# Questions at the interface: an antibody Fv against CsbD

What are we trying to hold? The target is the general stress protein CsbD from a Bacteroidales bacterium, and the chain used here may be only one domain of it. The binder is an antibody Fv, a VH paired with a VL. Nothing here was measured in a laboratory: the structures and the effects on binding are all computed predictions.

Target sequence: MNKYVKPSRNDQIWIDQKEKLLLRYSDLSDTDLYFEAGRKREMIERLGVKLGKSDAEMYLIFKSLN

Starting binder, VH then VL: VH: QVQLQESGPGLVKPSETLSLTCTVSGGSLSNSLFTWIRQPPGKGLEWIGYIFYGRRPHYNPSLKSRVTISVDTSKSQFSLKLSSVTAADTAVYYCATLDLGTKSKDPFEFVWGHGTTVTVSS VL: DIQMTQSPSSVSASVGDRVTITCRASQGVNKVLAWYQQKPGKAPKLLIYAASILQSGVPSRFSGSGSGTDFTLTISSLQPEDFATYYCQQMFDDPWTFGQGTKVEIK

Backbone model:
Amino acid sequence: MNKYVKPSRNDQIWIDQKEKLLLRYSDLSDTDLYFEAGRKREMIERLGVKLGKSDAEMYLIFKSLN
Amino acid sequence: QVQLQESGPGLVKPSETLSLTCTVSGGSLSNSLFTWIRQPPGKGLEWIGYIFYGRRPHYNPSLKSRVTISVDTSKSQFSLKLSSVTAADTAVYYCATLDLGTKSKDPFEFVWGHGTTVTVSS
Amino acid sequence: DIQMTQSPSSVSASVGDRVTITCRASQGVNKVLAWYQQKPGKAPKLLIYAASILQSGVPSRFSGSGSGTDFTLTISSLQPEDFATYYCQQMFDDPWTFGQGTKVEIK
Repeated sequence: MNKYVKPSRNDQIWIDQKEKLLLRYSDLSDTDLYFEAGRKREMIERLGVKLGKSDAEMYLIFKSLN
Repeated sequence: QVQLQESGPGLVKPSETLSLTCTVSGGSLSNSLFTWIRQPPGKGLEWIGYIFYGRRPHYNPSLKSRVTISVDTSKSQFSLKLSSVTAADTAVYYCATLDLGTKSKDPFEFVWGHGTTVTVSS
Repeated sequence: DIQMTQSPSSVSASVGDRVTITCRASQGVNKVLAWYQQKPGKAPKLLIYAASILQSGVPSRFSGSGSGTDFTLTISSLQPEDFATYYCQQMFDDPWTFGQGTKVEIK
């Protein structure tokens, strides 16, 4: 088995999006954006509560990050 | 209070490039989506595209080969260029912004400009 | 492209009437839908975004509902300043498409 596993394209997309969120919202921290593998949706829900945004508004925020 | 004003020539000759500028006052450009919409005489609204500052633009596929949207923060402006125009490009052109806020709990703010009429004619 | 179909194309109504306008998307747009009011010679004015969130400064007689493909704008008691053309817009997928509009006219 190859023990060098490169991050997937989705991991690199998220790293980029996370940096943009931290730059845009001055009161967000790395802790606000943390999630365990497979639990990204739960983090997005918590982020929505912290930002005071509905699911549709969060969709627009994430769309703006691309 | 954010305000938007479109400017540019009201008359453009066929085959030339339509060029419009939207001037933003009373707000910051760094946290907004910048968009252009048009409305041909007596018809509905057509989305042209948007750009978030520092990101790639997103264009209506029907216009993609002819359209450029760009932002100039030093002038508090964003612009539209539409090349190779025909009479079908005659419309009222609107600029608009969606401000996504800079702190958690900041509300979205949607602002539209007043519109500028562009006629494509010989 | 996601097509947005509004109905009716026009409605003739009196002051005080309840007016209902529908918007149907050809594909699901979740709740990423806005409603606009436009008067002749003026820019569109946002009334509602995210399907049901009333924009600040918009009178409470306006409300929106729906998710997925079927959406409704309701004016609970029509006022003289509400005679206008109304548009829905989806912002879920590019291109961001508008409905064809619904003209609300005085009876």

Residues are numbered sequentially along each chain. The target's site combines helical residues, such as K20, E57, Y59, L60 and K63, with loop residues, such as Y25, S26, D27 and K53. It offers charge, an aromatic ring, greasy patches and exposed backbone. In the starting model, CDR-H3 runs along the loops while VL covers the helix around Y59.

Each step tests its substitutions on the running best, the strongest predicted design so far. If the prediction improves, all of them are kept; otherwise none are.

## 1. VH S104A with VL V32I

Does the VH S104A, VL V32I variant lose affinity for the target? In CDR-H3, S104 hydrogen-bonds to target D27 through both backbone and side chain, and packs against K50 and L51. In CDR-L1, V32 packs against A56, Y59 and L60.

No, predicted affinity is preserved, and the running best stands. A104 keeps the backbone hydrogen bond and touches D27 and L51, while I32 covers the same three residues as valine. The serine side chain's hydrogen bond is gone, so it probably contributes little here.

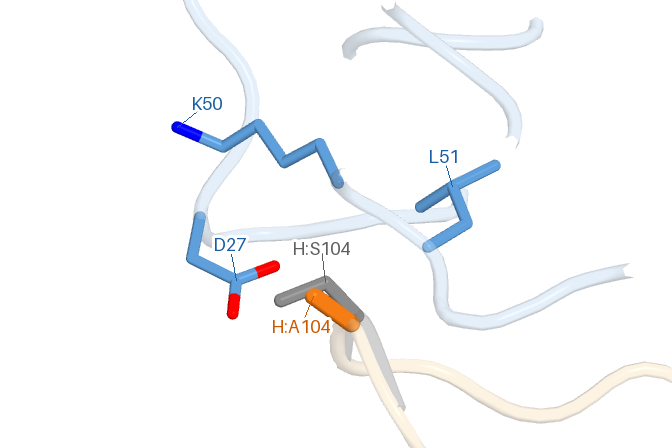
VH S104A near target D27, K50 and L51, with the old side chain gray, the new one orange and the target's residues blue. The close-ups each come from a single predicted structure, whose polar contacts are dashed; the description keeps to bonds found in a majority of the models.

## 2. VH L33T, F52L and F108M with VL F92L

If we swap in all four, does the binder hold onto the target any differently? L33 in CDR-H1 has no steady contact. F52 in CDR-H2 packs on target S64, and F108 in CDR-H3 covers K53, E57, L60 and I61. F92 in CDR-L3 stacks its bulk on Y59 and gives it a backbone hydrogen bond.

Yes, it is predicted to lose hold, so the running best is unchanged. The model no longer places the complex reliably, which leaves no new contacts to read. We cannot say which substitution does the damage.

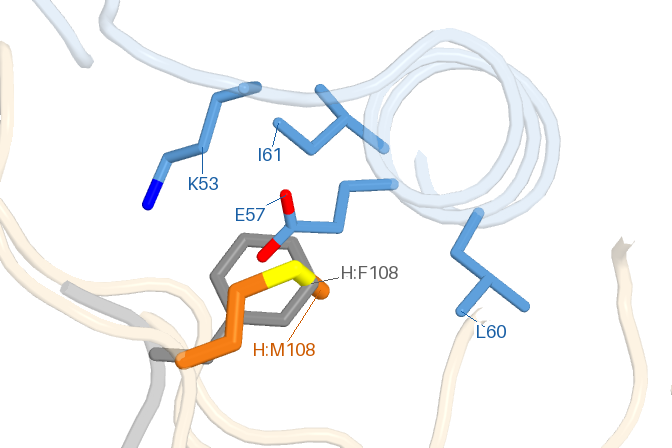
VH F108M near target K53, E57, L60 and I61.

## 3. VH F34L and R55Q

Say what F34L and R55Q do together to the interaction with the target. F34, in CDR-H1, has no steady contact. R55, in CDR-H2, packs on target K20 even though both are positive, and its side chain hydrogen-bonds to the backbone of L65.

They tighten it, by prediction, and both become part of the running best. Q55 now hydrogen-bonds to K20, packs on K20, L65 and N66, and reaches the backbone of S64. VH Y50 gives up its packing on K63. Relief from two like charges side by side is a plausible reason, though L34 arrived at the same time.

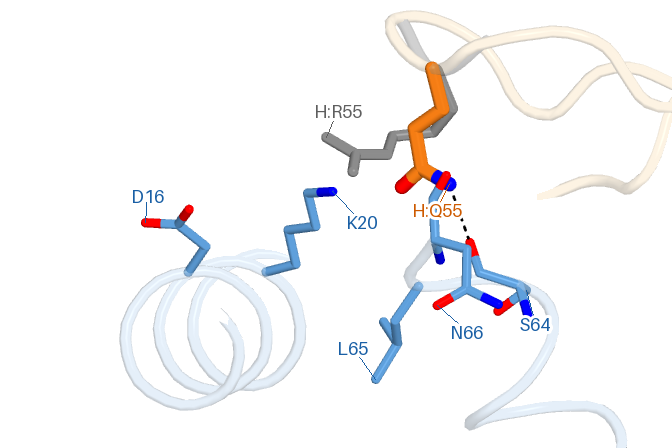
VH R55Q near target D16, K20, S64, L65 and N66.

## 4. VL Y49F and A50D

In what direction, if any, would Y49F and A50D move binding to the target? Framework residue Y49 packs on target E57 and hydrogen-bonds to it. A50, in CDR-L2, lightly meets S54, A56 and E57.

Downward, the model predicts, and neither is kept. F49 packs on A56, E57 and L60 but has no hydroxyl to bond with. D50 gains a hydrogen bond to S54 and packs on A56. Elsewhere, VH Y50 regains K63 and VL I53 loses E57. An extra negative charge in the neighbourhood of E57 may be part of the cost.

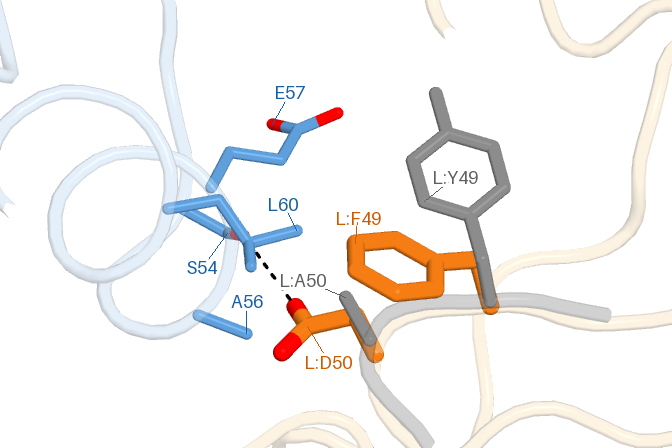
VL Y49F and A50D near target S54, A56, E57 and L60.

## 5. VH L33E, H58G and G101Q with VL M91L

Is it true that these four would leave binding to the target unaffected? In the running best, L33 packs on target S64, H58 in CDR-H2 grazes N66, and G101 in CDR-H3 skims R24 and Y25. M91, in CDR-L3, packs on L60.

No, binding would be expected to drop, and the running best stays. L91 still packs on L60, but E33 only grazes S64, G58 touches nothing steadily and Q101 meets only Y25. VH Q55 also loses its packing on K20 and L65, and T102 its backbone pairing with S26. Putting a charged glutamate where a greasy leucine sat is one likely burden.

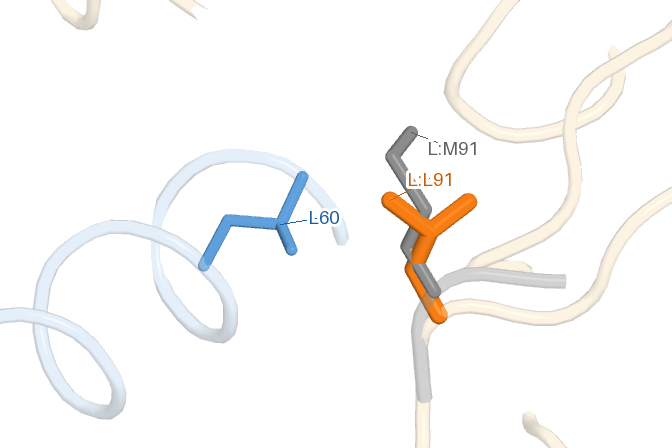
VL M91L near target L60.

## 6. VH T102S, K105S and F108L

Can you tell me whether binding to the target gets worse or better with this CDR-H3 trio? T102 pairs backbone to backbone with target S26. K105 does the same with L51, while its side chain hydrogen-bonds to the backbone of V49. F108 packs on K53, E57, L60 and I61.

Much worse, most likely, and none is carried forward. S102 merely grazes its neighbours, S105 has no steady contact, and L108 packs only on E57. VH Q55 loses its packing on K20 too. Serine is far shorter than lysine, so it probably cannot make the reach to V49.

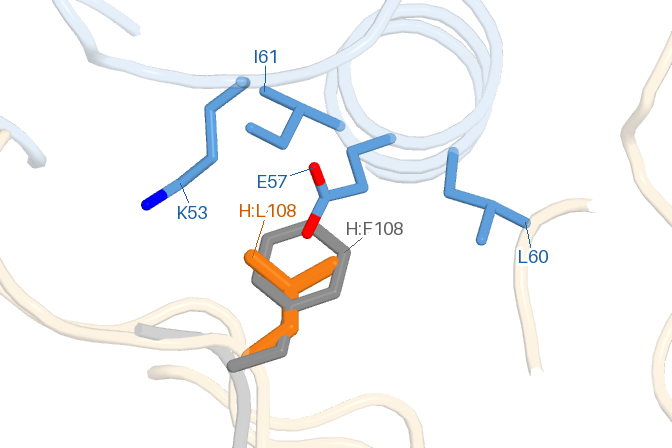
VH F108L near target K53, E57, L60 and I61.

## 7. VH R56S, L98I and T102S with VL N30I

Does this four-part variant lose affinity for the target? R56 in CDR-H2 brushes target N66, and L98 in CDR-H3 brushes L60. T102 has its backbone pairing with S26. N30, in CDR-L1, has no steady contact.

No, it is predicted to gain affinity, and all four join the running best. S102 keeps the pairing with S26, while S56 and I98 make no steady contact. I30 now packs on Y59. VH L33 gains L60, as VL V32 and M91 let go of it. A greasy side chain against the aromatic ring of Y59 is a reasonable explanation, but the step does not isolate it.

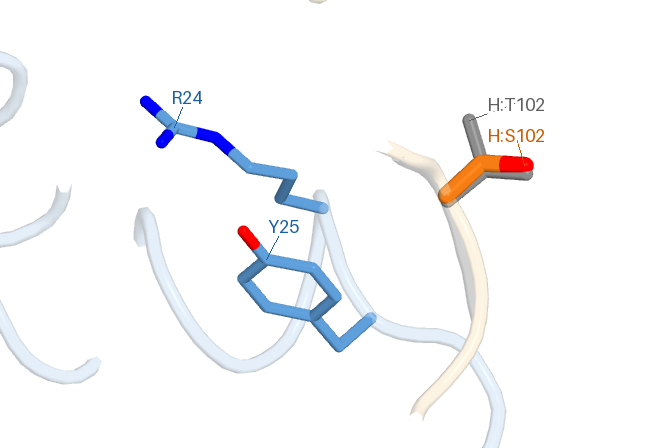
VH T102S near target R24 and Y25.

## 8. VH Y50R, L100V, S104R and D106E

If we swap in these four, does the binder hold onto the target any differently? Y50, in CDR-H2, grazes target K63. The other three are in CDR-H3: L100 offers a backbone hydrogen bond to Y25, S104 bonds twice to D27 and packs on L51, and D106 offers a backbone hydrogen bond to K53.

Yes, it loses hold in the prediction, and the running best is unchanged. E106 keeps its bond, but V100 makes only light contacts. R104 leaves D27 for the backbone of K50, still packing on L51. The S102 pairing with S26 and K105's bond to V49 also vanish. R50 now faces K63, and two positive charges together probably hurt.

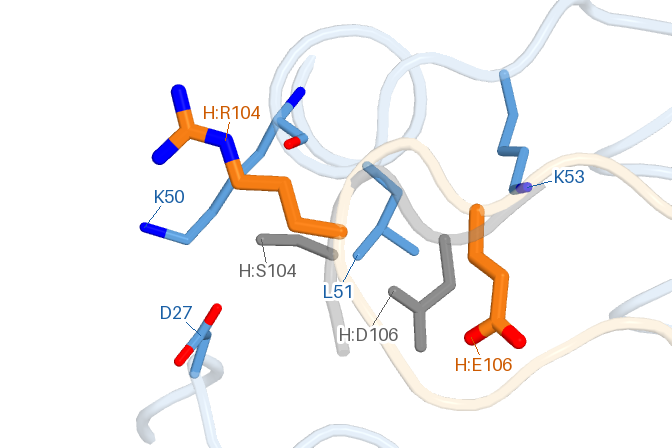
VH S104R and D106E near target D27, K50, L51 and K53.

## 9. VH L33I and S104A

Say what L33I and S104A do to the interaction with the target. L33 packs on target L60 and S64. S104 has its two hydrogen bonds to D27 and packs on L51.

Nothing notable; the predicted interaction holds, and the running best stays as it was. I33 loses steady contact, while A104 keeps the backbone bond to D27 and its packing on L51. Isoleucine is as greasy as leucine, which may be why the exchange is tolerated.

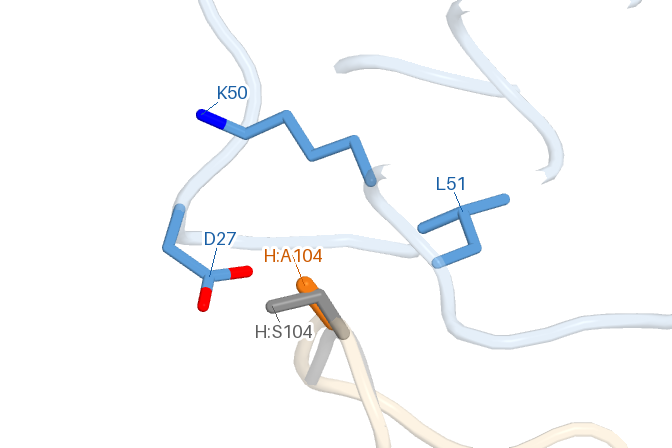
VH S104A near target D27, K50 and L51.

## 10. VH F108M with VL I30L, F92Y and D94Y

In what direction, if any, would these four move binding to the target? F108 packs on target K53, E57, L60 and I61, and I30 on Y59. F92 packs on Y59 with a backbone hydrogen bond. D94, in CDR-L3, forms a salt bridge with K63.

Downward, according to the prediction, so none is kept. M108 and L30 preserve their contacts, and Y92 adds a backbone bond to K63. Y94 packs on K63 without the salt bridge, but neighbouring VL D93 forms one instead. VH Q55 gains a hydrogen bond to R24, L33 loses L60 and S64, and S104 loses L51. These mixed contacts do not settle the cause.

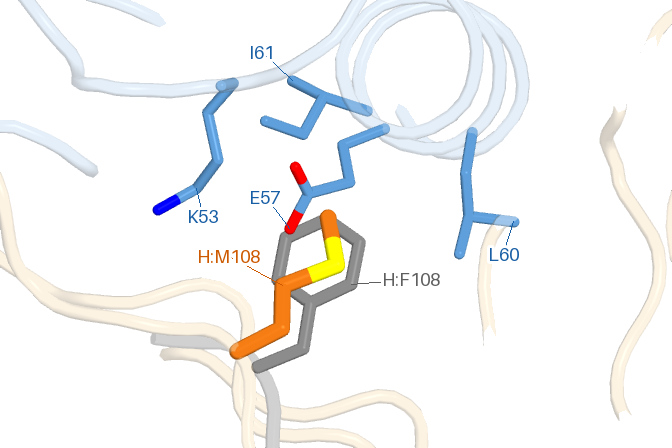
VH F108M near target K53, E57, L60 and I61.

## 11. VH Q55L, S102T and K105R with VL K31G

Is it true that these four would leave binding to the target unaffected? Q55 packs on target K20 and L65 and bonds to the backbone of S64. S102 pairs with S26, K105 bonds to V49 and L51, and K31 in CDR-L1 grazes A56.

Yes, essentially unaffected, by prediction; the running best remains. L55 keeps the packing but not the hydrogen bond. T102 keeps its pairing, G31 its light touch, and R105 both its bonds, adding contact with G52. VH H58 now bonds to the backbone of N66. Arginine, long and positive like lysine, plausibly does the same job at 105.

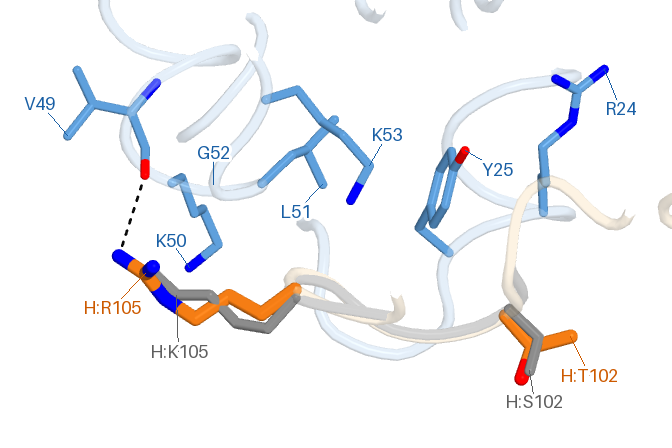
VH K105R and S102T near target R24, Y25, V49, K50, L51, G52 and K53.

## 12. VH N31S, F52I and K103P with VL I53L

Can you tell me whether binding to the target gets worse or better here? N31, in CDR-H1, grazes target R24, and F52 packs on R24 and S64. K103, in CDR-H3, skims Y25, S26 and D27. I53, in CDR-L2, packs on E57.

Much worse, most likely, and the running best stands. L53 still packs on E57, but I52 keeps only S64, and S31 and P103 have no steady contact. VH Y50 gains K63 and VL V32 gains L60, while L33 loses L60 and S64. The S102 pairing with S26 is lost as well. Proline stiffens a backbone, so placing it beside S102 may disturb that pairing.

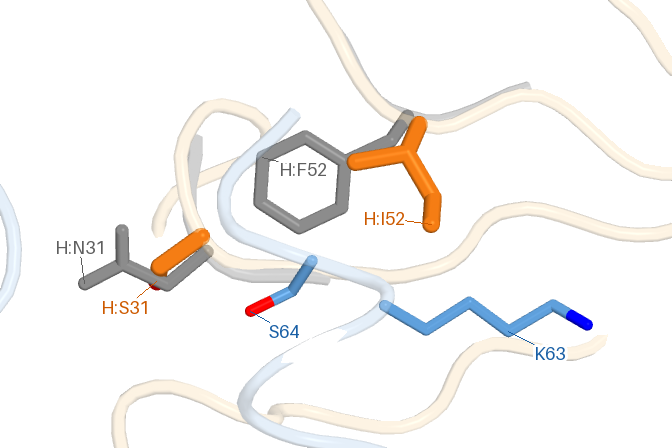
VH F52I and N31S near target K63 and S64, with the old binder laid onto the new pose.

## 13. VH Q55Y, S102D and K103F with VL V32L

Does this variant lose affinity for the target? Q55 packs on target K20 and L65 and bonds to the backbone of S64. S102 pairs with S26, K103 skims the Y25 to D27 loop, and V32 packs on A56 and Y59.

Yes, a large loss is predicted, and nothing is carried forward. The modelled placement is too uncertain to supply contacts, so the reason stays open, as does each substitution's share.

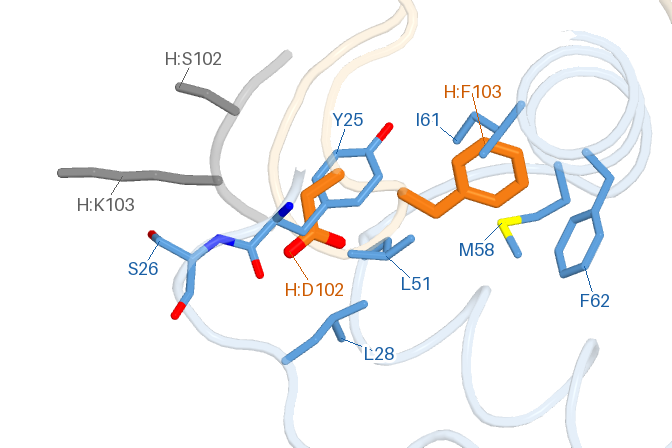
VH K103F and S102D near target Y25, S26, L28, L51, M58, I61 and F62, with the variant laid onto the earlier design's pose.

## 14. VH D106E with VL Y49I and F92W

If we swap in these three, does the binder hold onto the target any differently? D106 gives target K53 a backbone hydrogen bond. Y49 packs on E57 and hydrogen-bonds to it. F92 packs on Y59 and adds a backbone bond.

Not really; the prediction is about the same, and the running best stays. E106 and W92 keep their predecessors' contacts, and I49 keeps the packing but not the hydrogen bond. VL V32 and M91 gain L60, while VH L33 loses it and VL I53 loses E57. Tryptophan is aromatic like phenylalanine, which probably helps it stand in against Y59.

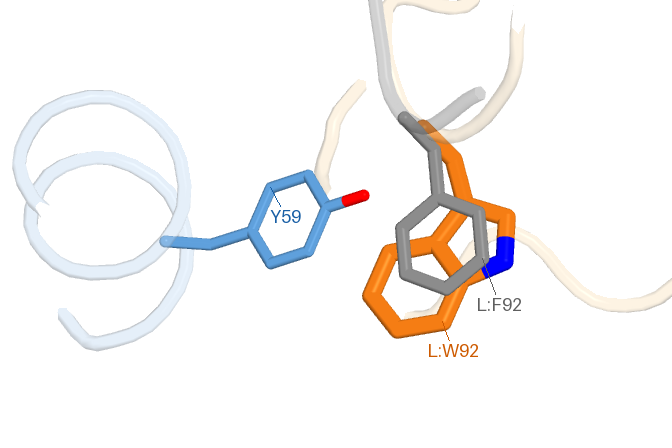
VL F92W near target Y59.

## 15. VH S102D, D106Y and F108E with VL W96M

Say what these four do to the interaction with the target. S102 pairs with target S26, D106 bonds through its backbone to K53, and F108 packs on K53, E57, L60 and I61. W96, in CDR-L3, packs on L60 and K63.

They loosen it, by prediction, and are dropped. D102 makes only light contacts, Y106 none that are steady, and M96 keeps only K63. VH L100 gains L60 and I61, and G101 a backbone bond to K53, but L33 loses its packing and S104 its backbone bond to D27. E108 forms a salt bridge with K53 yet sits close to E57, where like charges probably offset some of the gain.

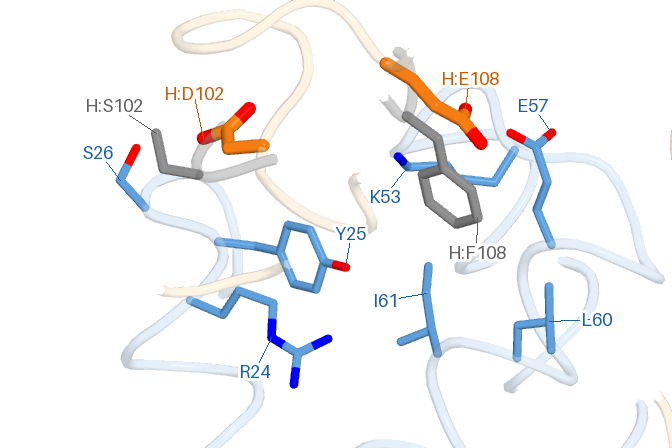
VH F108E and S102D near target R24, Y25, S26, K53, E57, L60 and I61.

## 16. VH L34F, Q55R and S56R with VL I30N

In what direction, if any, would these four move binding to the target? Each restores a residue of the starting binder. L34 and S56 have no steady contact. Q55 packs on target K20 and L65 and bonds to the backbone of S64, and I30 packs on Y59.

Steeply downward, in the prediction, so the running best is kept. R55 packs on K20 and N66 and bonds to the backbone of L65, but F34, R56 and N30 touch nothing steadily. VH Y50 gains K63, L33 loses L60 and S64, and K105 loses V49. Restoring a positive charge beside K20 is a likely contributor.

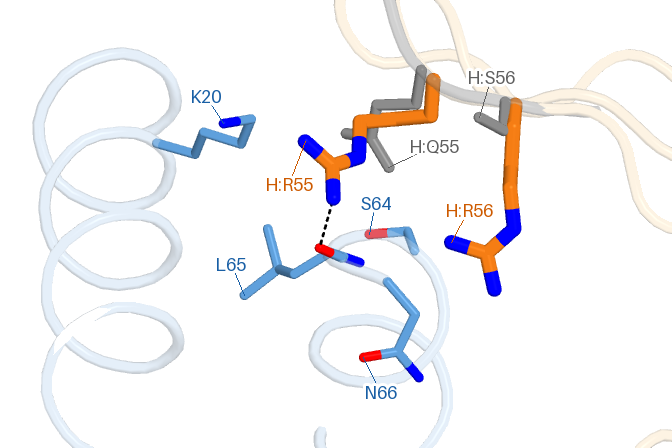
VH Q55R and S56R near target K20, S64, L65 and N66.

## 17. VH S102N and K105R with VL Y49R

Is it true that these three would leave binding to the target unaffected? S102 pairs with target S26, K105 bonds to V49 and L51, and Y49 packs on E57 and hydrogen-bonds to it.

No, binding would be expected to drop, and the running best is unchanged. N102 and R105 keep their predecessors' hydrogen bonds, and R49 even forms a salt bridge with E57, though VL I53 loses its packing there. The contacts do not explain the decline; an added salt bridge is evidently no guarantee.

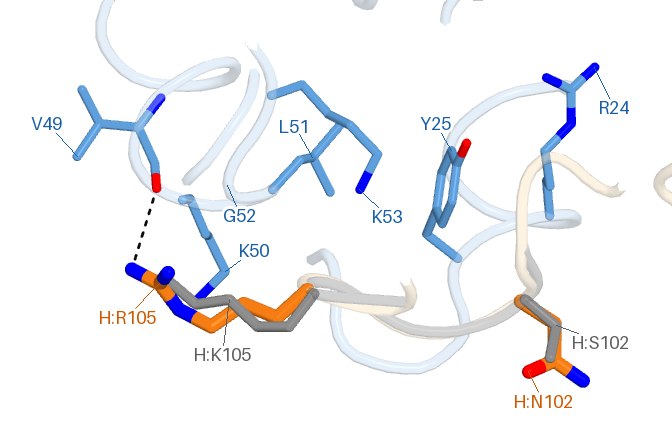
VH K105R and S102N near target R24, Y25, V49, K50, L51, G52 and K53.

## 18. VH F108T with VL M91L and F92Y

Can you tell me whether binding to the target gets worse or better with this trio? F108 packs on target K53, E57, L60 and I61. M91 grazes Y59, L60 and K63. F92 packs on Y59 and adds a backbone hydrogen bond.

Better, most likely, and all three enter the running best. T108 exchanges broad packing for hydrogen bonds to K53 and E57. L91 packs on L60, and Y92 keeps both of its predecessor's contacts. VH Q55 gains R24, H58 the backbone of N66, and L100 L60, while VL I53 loses E57 and W96 loses K63. A small polar side chain may suit the charged pair K53 and E57, although the gain belongs to the whole trio.

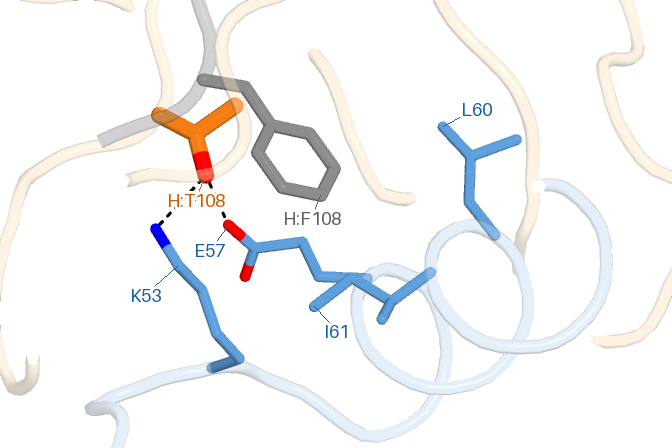
VH F108T near target K53, E57, L60 and I61.

## The overall best

The design from step 18 is the overall best, predicted to bind far more strongly than the start. It carries VH F34L, R55Q, R56S, L98I, T102S and F108T, and VL N30I, M91L and F92Y.

Final binder, VH then VL: VH: QVQLQESGPGLVKPSETLSLTCTVSGGSLSNSLLTWIRQPPGKGLEWIGYIFYGQSPHYNPSLKSRVTISVDTSKSQFSLKLSSVTAADTAVYYCATIDLGSKSKDPTEFVWGHGTTVTVSS VL: DIQMTQSPSSVSASVGDRVTITCRASQGVIKVLAWYQQKPGKAPKLLIYAASILQSGVPSRFSGSGSGTDFTLTISSLQPEDFATYYCQQLYDDPWTFGQGTKVEIK

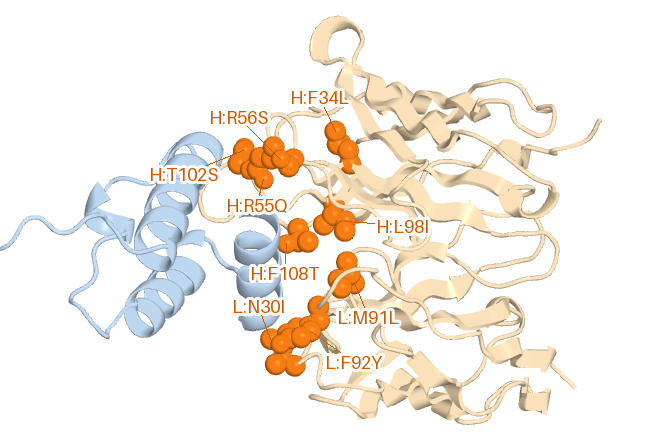
The whole final complex, with the target pale blue, the binder pale orange and the side chains that differ from the start shown as orange spheres.

## What does this target want from a binder?

Most substitutions were tested in groups, so these are leanings in the predictions, not proofs.

Along the target's loops, the predictions favor a CDR-H3 that keeps its backbone hydrogen bonds. Serine or threonine serves at VH 102, while aspartate appears only in losing groups. Serine or alanine is tolerated at 104, and aspartate or glutamate at 106. Position 105 favors a long, positive side chain that can reach the backbone of V49. Proline and phenylalanine at 103 both came with large predicted losses.

At VH 108, beside K53 and E57, threonine belongs to the best group; methionine, leucine and glutamate appear only in losing ones. Near K20, VH 55 favors a neutral side chain such as glutamine, and arginine is best avoided. Arginine at VH 50, facing K63, is also suspect. VH 33 seems to prefer leucine or isoleucine to glutamate or threonine.

On the VL side, Y59 favors greasy isoleucine at position 30 and an aromatic residue at 92. Leucine at 91 suits L60, and D94 supplies a salt bridge to K63. At 49, tyrosine or isoleucine looks safer than arginine, and an acid at 50, near E57, is a doubtful choice.

The broad lesson is to match charge with its opposite, grease with grease, and leave the loop's backbone pairing undisturbed.